# Side-chain requirements for a minibinder to GldH

Target, the gliding motility lipoprotein GldH of *Porphyromonas* sp., or a portion of it: MTFLSACQFLGSSATSWTMIEVDAQTFAQGKKISELILVEQGHRSYKIDLLVLHNNDTEQMSAKLDLAVESIQGKEIYHTTVPIVFAEKPGLWQKFGLVSHEVNVRLANPIYIDNPGLYRFSFAQSKAKGIQGITLIGFKLQE

Starting design, a 73-residue minibinder: MTIAERLRELLERAFEAAGLEYRVGSGRVKQHSRPGSTENRRNALIARNILELLPPDSPDAEEVRAILAEVEQ

Predicted starting complex, target first:
Amino acid sequence: MTFLSACQFLGSSATSWTMIEVDAQTFAQGKKISELILVEQGHRSYKIDLLVLHNNDTEQMSAKLDLAVESIQGKEIYHTTVPIVFAEKPGLWQKFGLVSHEVNVRLANPIYIDNPGLYRFSFAQSKAKGIQGITLIGFKLQE
Amino acid sequence: MTIAERLRELLERAFEAAGLEYRVGSGRVKQHSRPGSTENRRNALIARNILELLPPDSPDAEEVRAILAEVEQ
């Protein structure tokens, strides 16, 4: 049981990441994807870490993602546009895997959560400027 | 059915009744957990948020209040 207990202890930190599987085609067309997050501690600012996976269909070296956060009643409490840089040169992303490539971003502005409760985190691309190949968006709130 | 599953169904009905979009990937409420958190405490927070969406006299609000009383024992 010692290995399982150690994995369960370390696995608690892994449950802080929220992962959303993304249909690359509809997301490129501007479909909004969302997740409800229970935030147990209010009166806190949280840093936001973002993880984006993309495949080889991605032709641009960068994209912009819109992130909005709303209370359960639909009040927007946070909105930002996140620049994502996939590569500084063509082909650089191939160093992270054969068919799937990872980008990590720490958002410049933290989110302030006053009341504990349920919040909707929503991601979208511009319909006019959406790029192909994004297959997963992950995020984590960190004090 | 567990308390968490009952709350999830009530949350889905509350969003539908309010005309709000709910659909999320796994269909589960995700959470930012911390040490010392308990399932009853988390369920109570979810229940209180569901009540904010529901008409206070609705049968679903009565069920959520019953769940809240159960988890706060």

The site centred on the target strand containing L36 and L38, together with nearby L118 and the loop bearing I72 and Q73. A short binder strand paired with L36 and L38 through backbone hydrogen bonds. The binder's first helix presented L11 and F15, its second ran from the target's E40 to Q73, and a connecting loop reached the target's S34 and R120. All structures and binding outcomes described here were computed, and none was measured.

## R42→V

The R42→V candidate was predicted to be a weaker binder than the starting design. In the second helix, arginine had lain against the target's L38 and E40, whereas valine reached only L38. The binder's R34 also lost its hydrogen bond to target Q41. A long, positive side chain probably suited a position beside both a leucine and an acid.

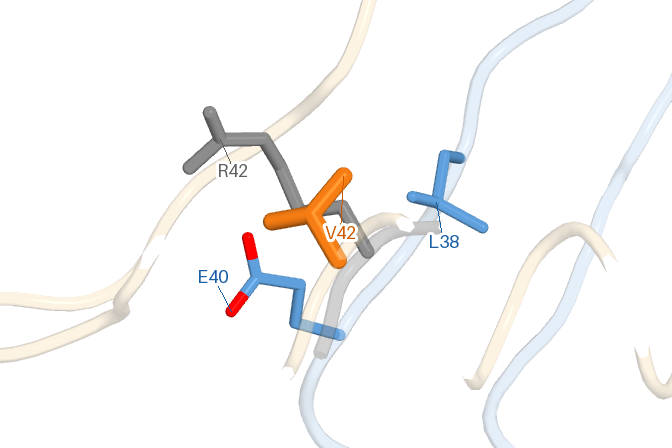
R42→V beside target L38 and E40, with the old side chain gray, the new one orange and target residues blue. Each close-up shows one of several predicted models, with close polar atoms joined by dashes; the text follows the consensus of the predictions, so the two can differ.

## L11→S + E52→I

Together, L11→S + E52→I rendered the binder less potent in prediction. Serine in the first helix gave up leucine's contact with target L118, while isoleucine in the second replaced a hydrogen bond to target Q73 with packing. The binder also settled differently. Lost hydrophobic contact was a plausible cause, but the two effects could not be separated.

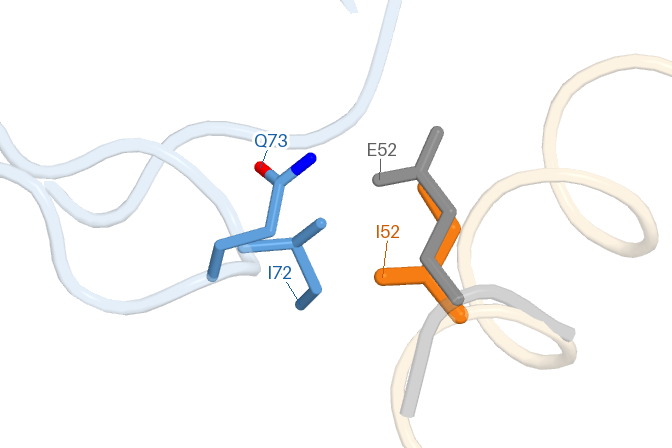
E52→I with target I72 and Q73.

## E52→L

The binder bearing E52→L was predicted to engage the target more tightly than the starting design. Leucine rested against target Q73 in place of glutamate's hydrogen bond, and binder L45 gained contact with target G117 while leaving E40. An exposed hydrogen bond competes with water, so nonpolar contact may have been worth more here. This candidate became the best design so far.

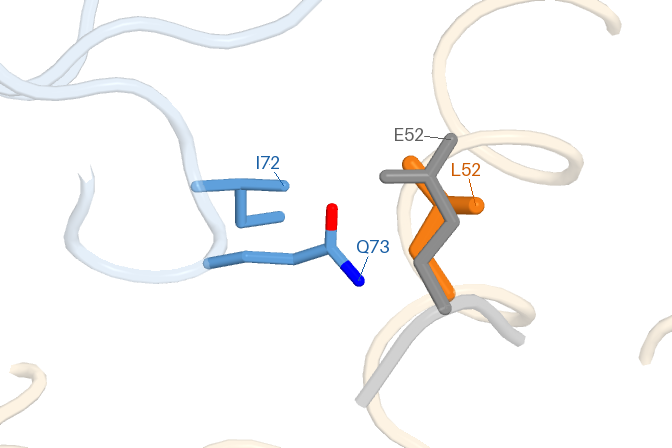
E52→L with target I72 and Q73.

## I46→Y

I46→Y amounted to a downgrade in predicted binding. Isoleucine in the second helix had contacted target L38; tyrosine met L118 instead, and binder N49 lost contact with target I72. Although contacts formed elsewhere, the larger ring may have disturbed the seating of the helix. Isoleucine was retained.

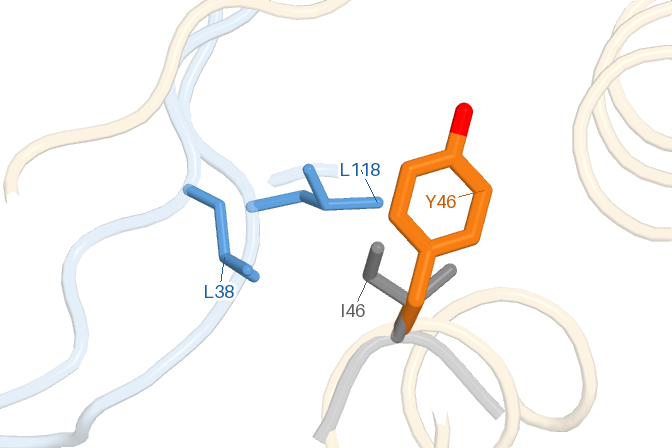
I46→Y with target L38 and L118.

## L20→R

Engineered into the best design so far, L20→R tightened modelled binding. This loop leucine had only grazed target I72, but arginine formed a salt bridge with target E70 and a hydrogen bond to the I72 backbone. Binder Y22 and V24 also gained backbone hydrogen bonds to target R120 and S34, respectively. Reach and complementary charge apparently put an underused position to work, and R20 was carried forward with L52.

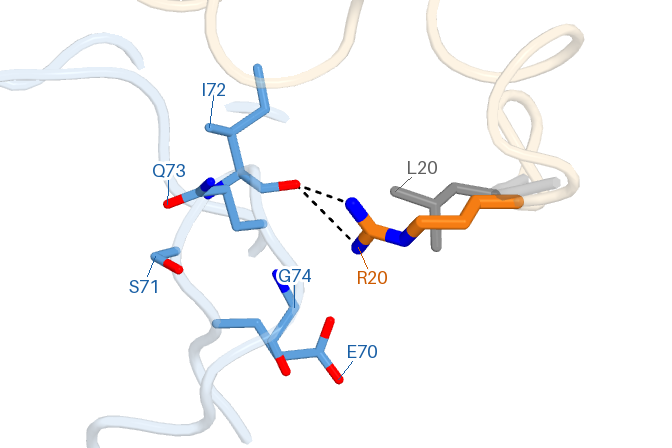
L20→R beside target E70, S71, I72, Q73 and G74.

## L11→W

When L11→W was introduced, the predicted result was severe impairment. Tryptophan lay against target L36 rather than L118, and binder Y22 lost its hydrogen bond to target R120. Binder R23 also approached the like-charged target K31. The bulky ring probably could not occupy the space that leucine had filled.

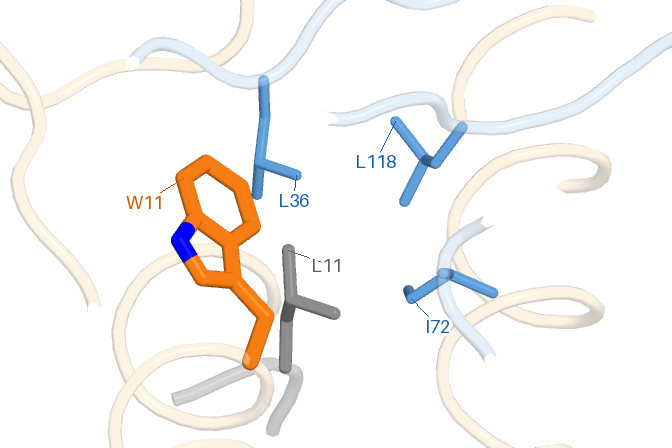
L11→W with target L36, I72 and L118.

## L11→F + L52→F

Set against the best design so far, L11→F + L52→F was predicted to be a much weaker binder. F11, like tryptophan, exchanged target L118 for L36, while F52 kept leucine's contacts with target I72 and Q73. Binder R20 lost its salt bridge, and Y22 parted from target L36 and R120. The parallel with tryptophan cast suspicion on position 11, although neither mutation was tested alone.

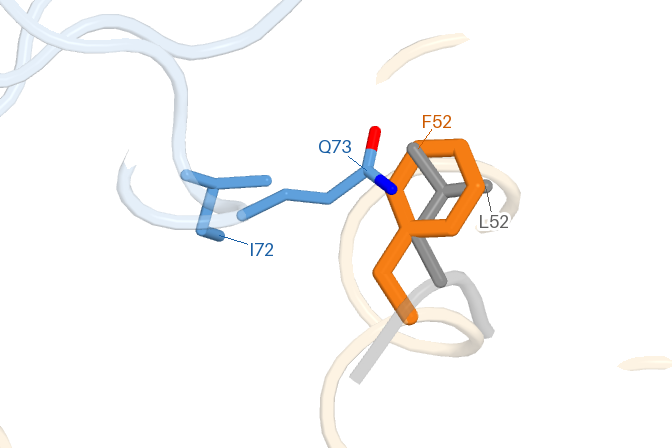
L52→F with target I72 and Q73.

## G25→W

G25→W left the binder's predicted potency about the same. The loop glycine had made only marginal contact with target I33 and S34. Tryptophan reached target L36, but binder Y22 lost its hydrogen bond to target R120, and the changes may have offset each other. Glycine was kept.

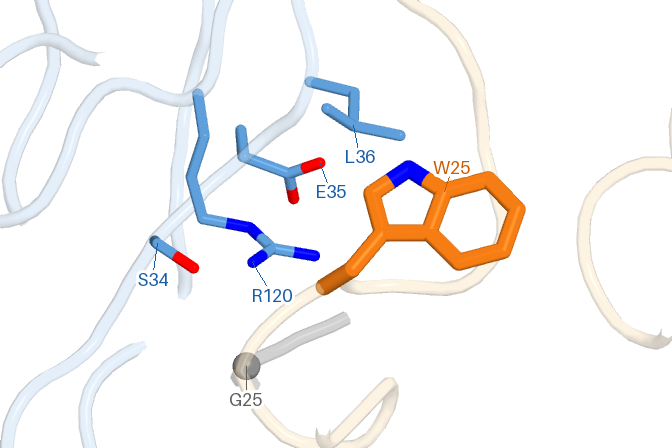
G25→W with target S34, E35, L36 and R120, the old binder superposed on the new pose.

## V29→A

The binder bearing V29→A was expected to engage the target about as tightly as the best design so far. Valine, just before the binder's strand, had touched target L36; alanine touched E35 as the binder repositioned. The valine contact thus appeared dispensable, but with no gain the mutation was not adopted.

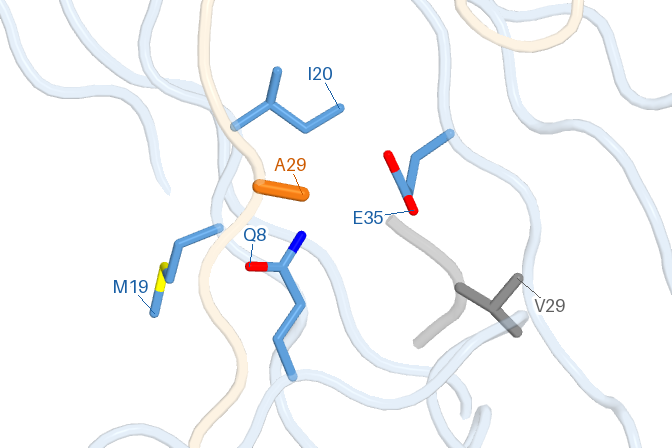
V29→A with target Q8, M19, I20 and E35, the old binder superposed on the new pose.

## L53→R

L53→R was a downgrade for computed binding. Arginine preserved this second-helix position's packing with target I72 and added a hydrogen bond to its backbone. However, binder R20 lost its own bond to that backbone, and Y22 and V24 lost theirs to target R120 and S34. The two arginines may have competed for the same target loop, so leucine remained.

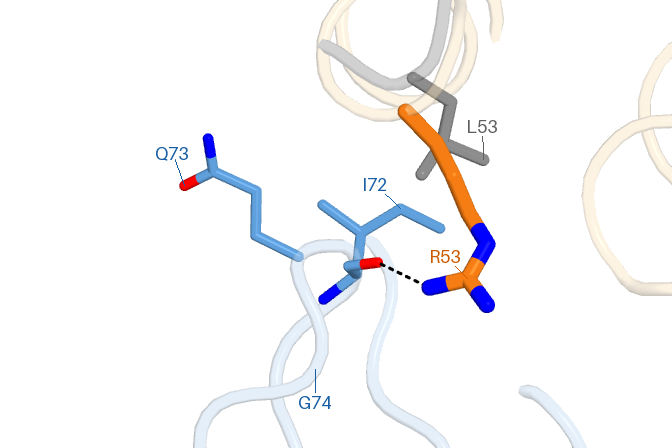
L53→R with target I72, Q73 and G74.

## L52→T

Placed in the best design so far, L52→T loosened predicted binding. Threonine touched and hydrogen-bonded to target Q73, but lacked the contact that leucine by then made with I72, and the binder's placement changed. As with the original glutamate, a polar link to Q73 seemed less valuable than leucine's nonpolar surface.

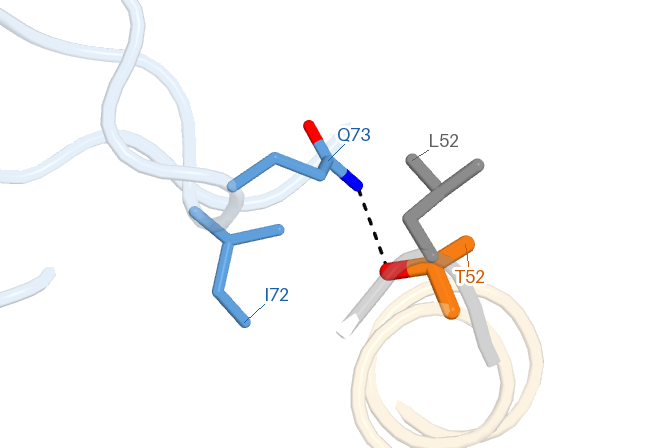
L52→T with target I72 and Q73.

## F15→K

With F15→K, the prediction was a large impairment of binding. Phenylalanine in the first helix had spanned target L36 and I72, whereas lysine scarcely reached L36. The binder moved, and its loop rearranged its hydrogen bonds to the target. A flexible, charged side chain was probably a poor substitute for a ring between two hydrophobic residues.

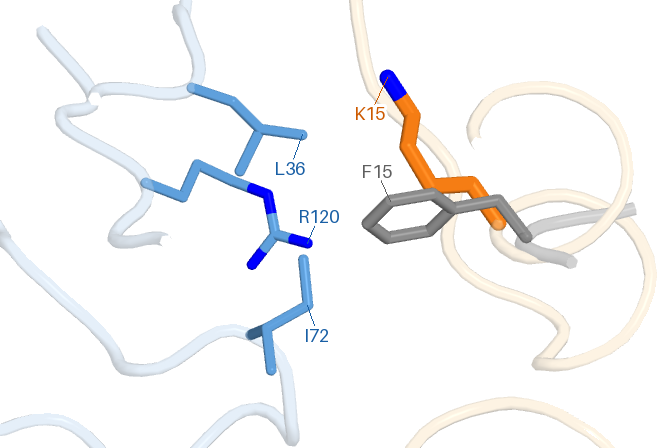
F15→K with target L36, I72 and R120.

## H32→Y

The H32→Y candidate was modelled as roughly equivalent to the best design so far. Histidine in the binder's strand had paired with the backbone of target L38 and contacted L141. In an altered pose, tyrosine merely brushed target S12, S13 and S16, while binder G27 paired with target E21 and binder I46 met target L10. These contacts did not clearly explain why predicted binding held up. Histidine was retained.

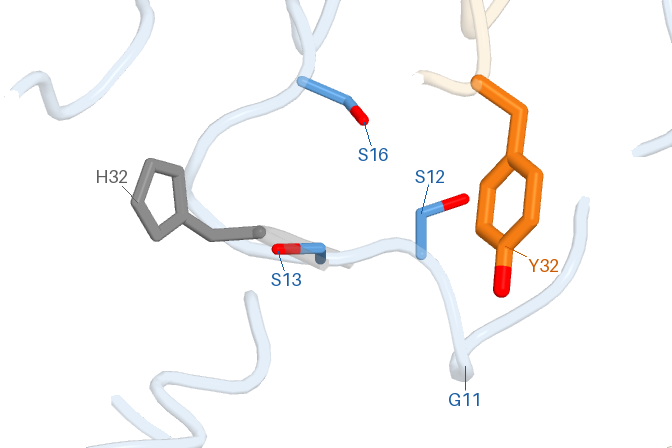
H32→Y with target G11, S12, S13 and S16, the old binder superposed on the new pose.

## L11→Q

L11→Q made the binder less potent in the model. Glutamine only skimmed target L36 and L118, and binder L52 lost contact with target I72. Every replacement at position 11, polar or aromatic, had given up firm packing with L118, suggesting that both leucine's size and its hydrophobicity mattered.

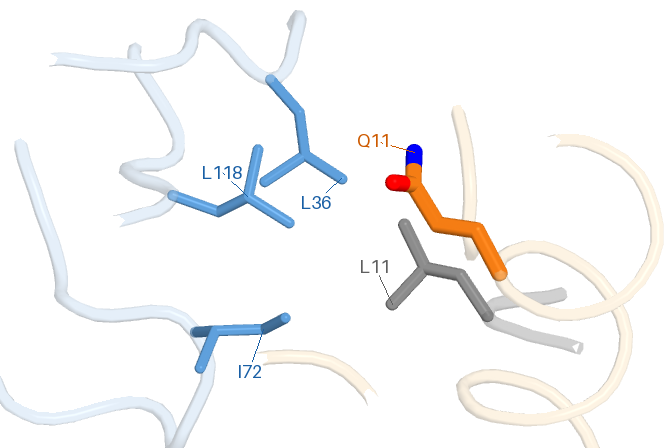
L11→Q with target L36, I72 and L118.

## V24→T + L45→M

The binder bearing V24→T + L45→M was predicted to engage the target less tightly than the best design so far. In the loop, threonine kept a hydrogen bond to target S34 but lost valine's backbone pairing with it and its packing along target K32, I33 and S34. In the second helix, methionine kept target L38 and P116 and added E40. The binder shifted, bringing its L11 away from target L118 and against L10. Either mutation could have been responsible, and neither was kept.

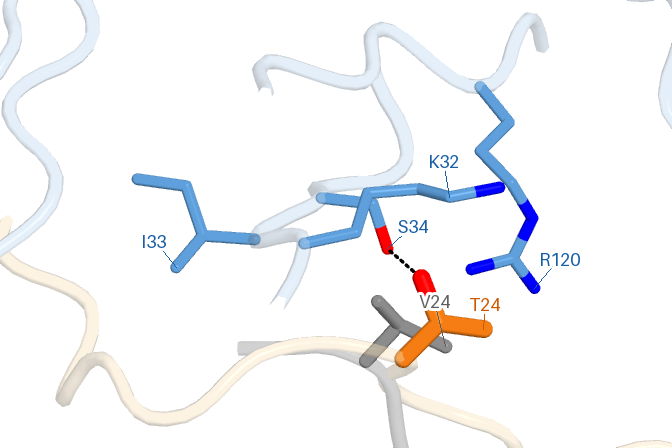
V24→T with target K32, I33, S34 and R120.

## E21→D + Q31→V

E21→D + Q31→V was an upgrade to predicted binding and was adopted. Loop residue D21 kept the backbone hydrogen bond to target R120, and strand residue V31 kept the contact with target L38. Binder H32 gained backbone pairing with target E40 and binder V29 reached target L118, although Y22 and V24 lost the bonds gained with L20→R. Valine favors strands and suits a leucine neighbour, which may have helped, but its contribution could not be separated from that of aspartate.

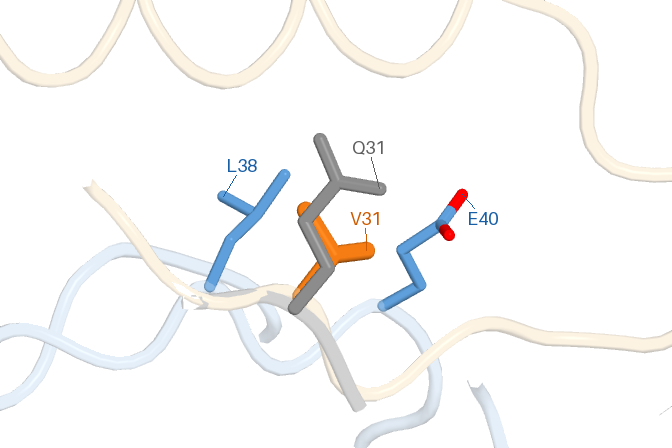
Q31→V with target L38 and E40.

## The final design and what the target favors

The best design overall carried L20→R + E21→D + Q31→V + E52→L. It was predicted to bind far better than the starting design, with a confidently modelled interface.

Final sequence: MTIAERLRELLERAFEAAGRDYRVGSGRVKVHSRPGSTENRRNALIARNILLLLPPDSPDAEEVRAILAEVEQ

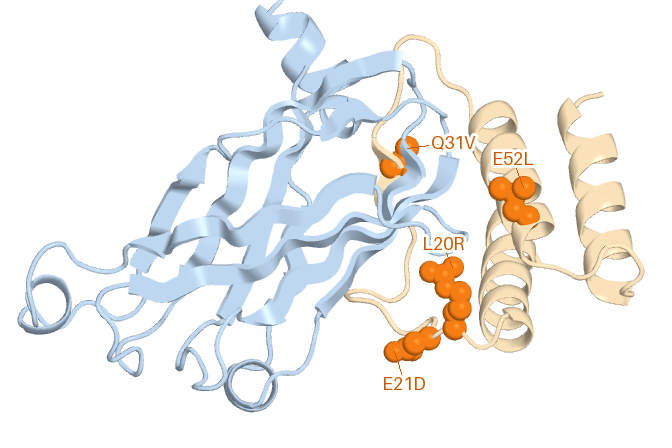
The final complex, with the target pale blue, the binder pale orange and the side chains that differ from the start shown as orange spheres.

The predictions favored a hydrophobic centre with closely fitted side chains. On the binder, this meant leucine at 11 against target L118, phenylalanine at 15 across L36 and I72, isoleucine at 46 against L38, and leucines at 52 and 53 on the Q73 and I72 loop. Alongside these, binder residues 30 to 32 paired with the target backbone at L36, L38 and E40, with valine at 31 favored in combination with aspartate at 21. Binder N49 hydrogen-bonded to the backbone of target L118, though it was never varied.

Positive charge was favored where it could reach a target acid, with binder R20 bridging to E70 and R42 lying beside E40. Binder positions 25, 29 and 32 each tolerated the one substitution tried, though the last two did so with a changed pose. The predictions argued against aromatic bulk at binder positions 11 and 46, polar replacements at 11, 15 and 52, a short side chain at 42, and a second arginine at 53. Added contacts or hydrogen bonds did not ensure better predicted binding, particularly when established ones were displaced.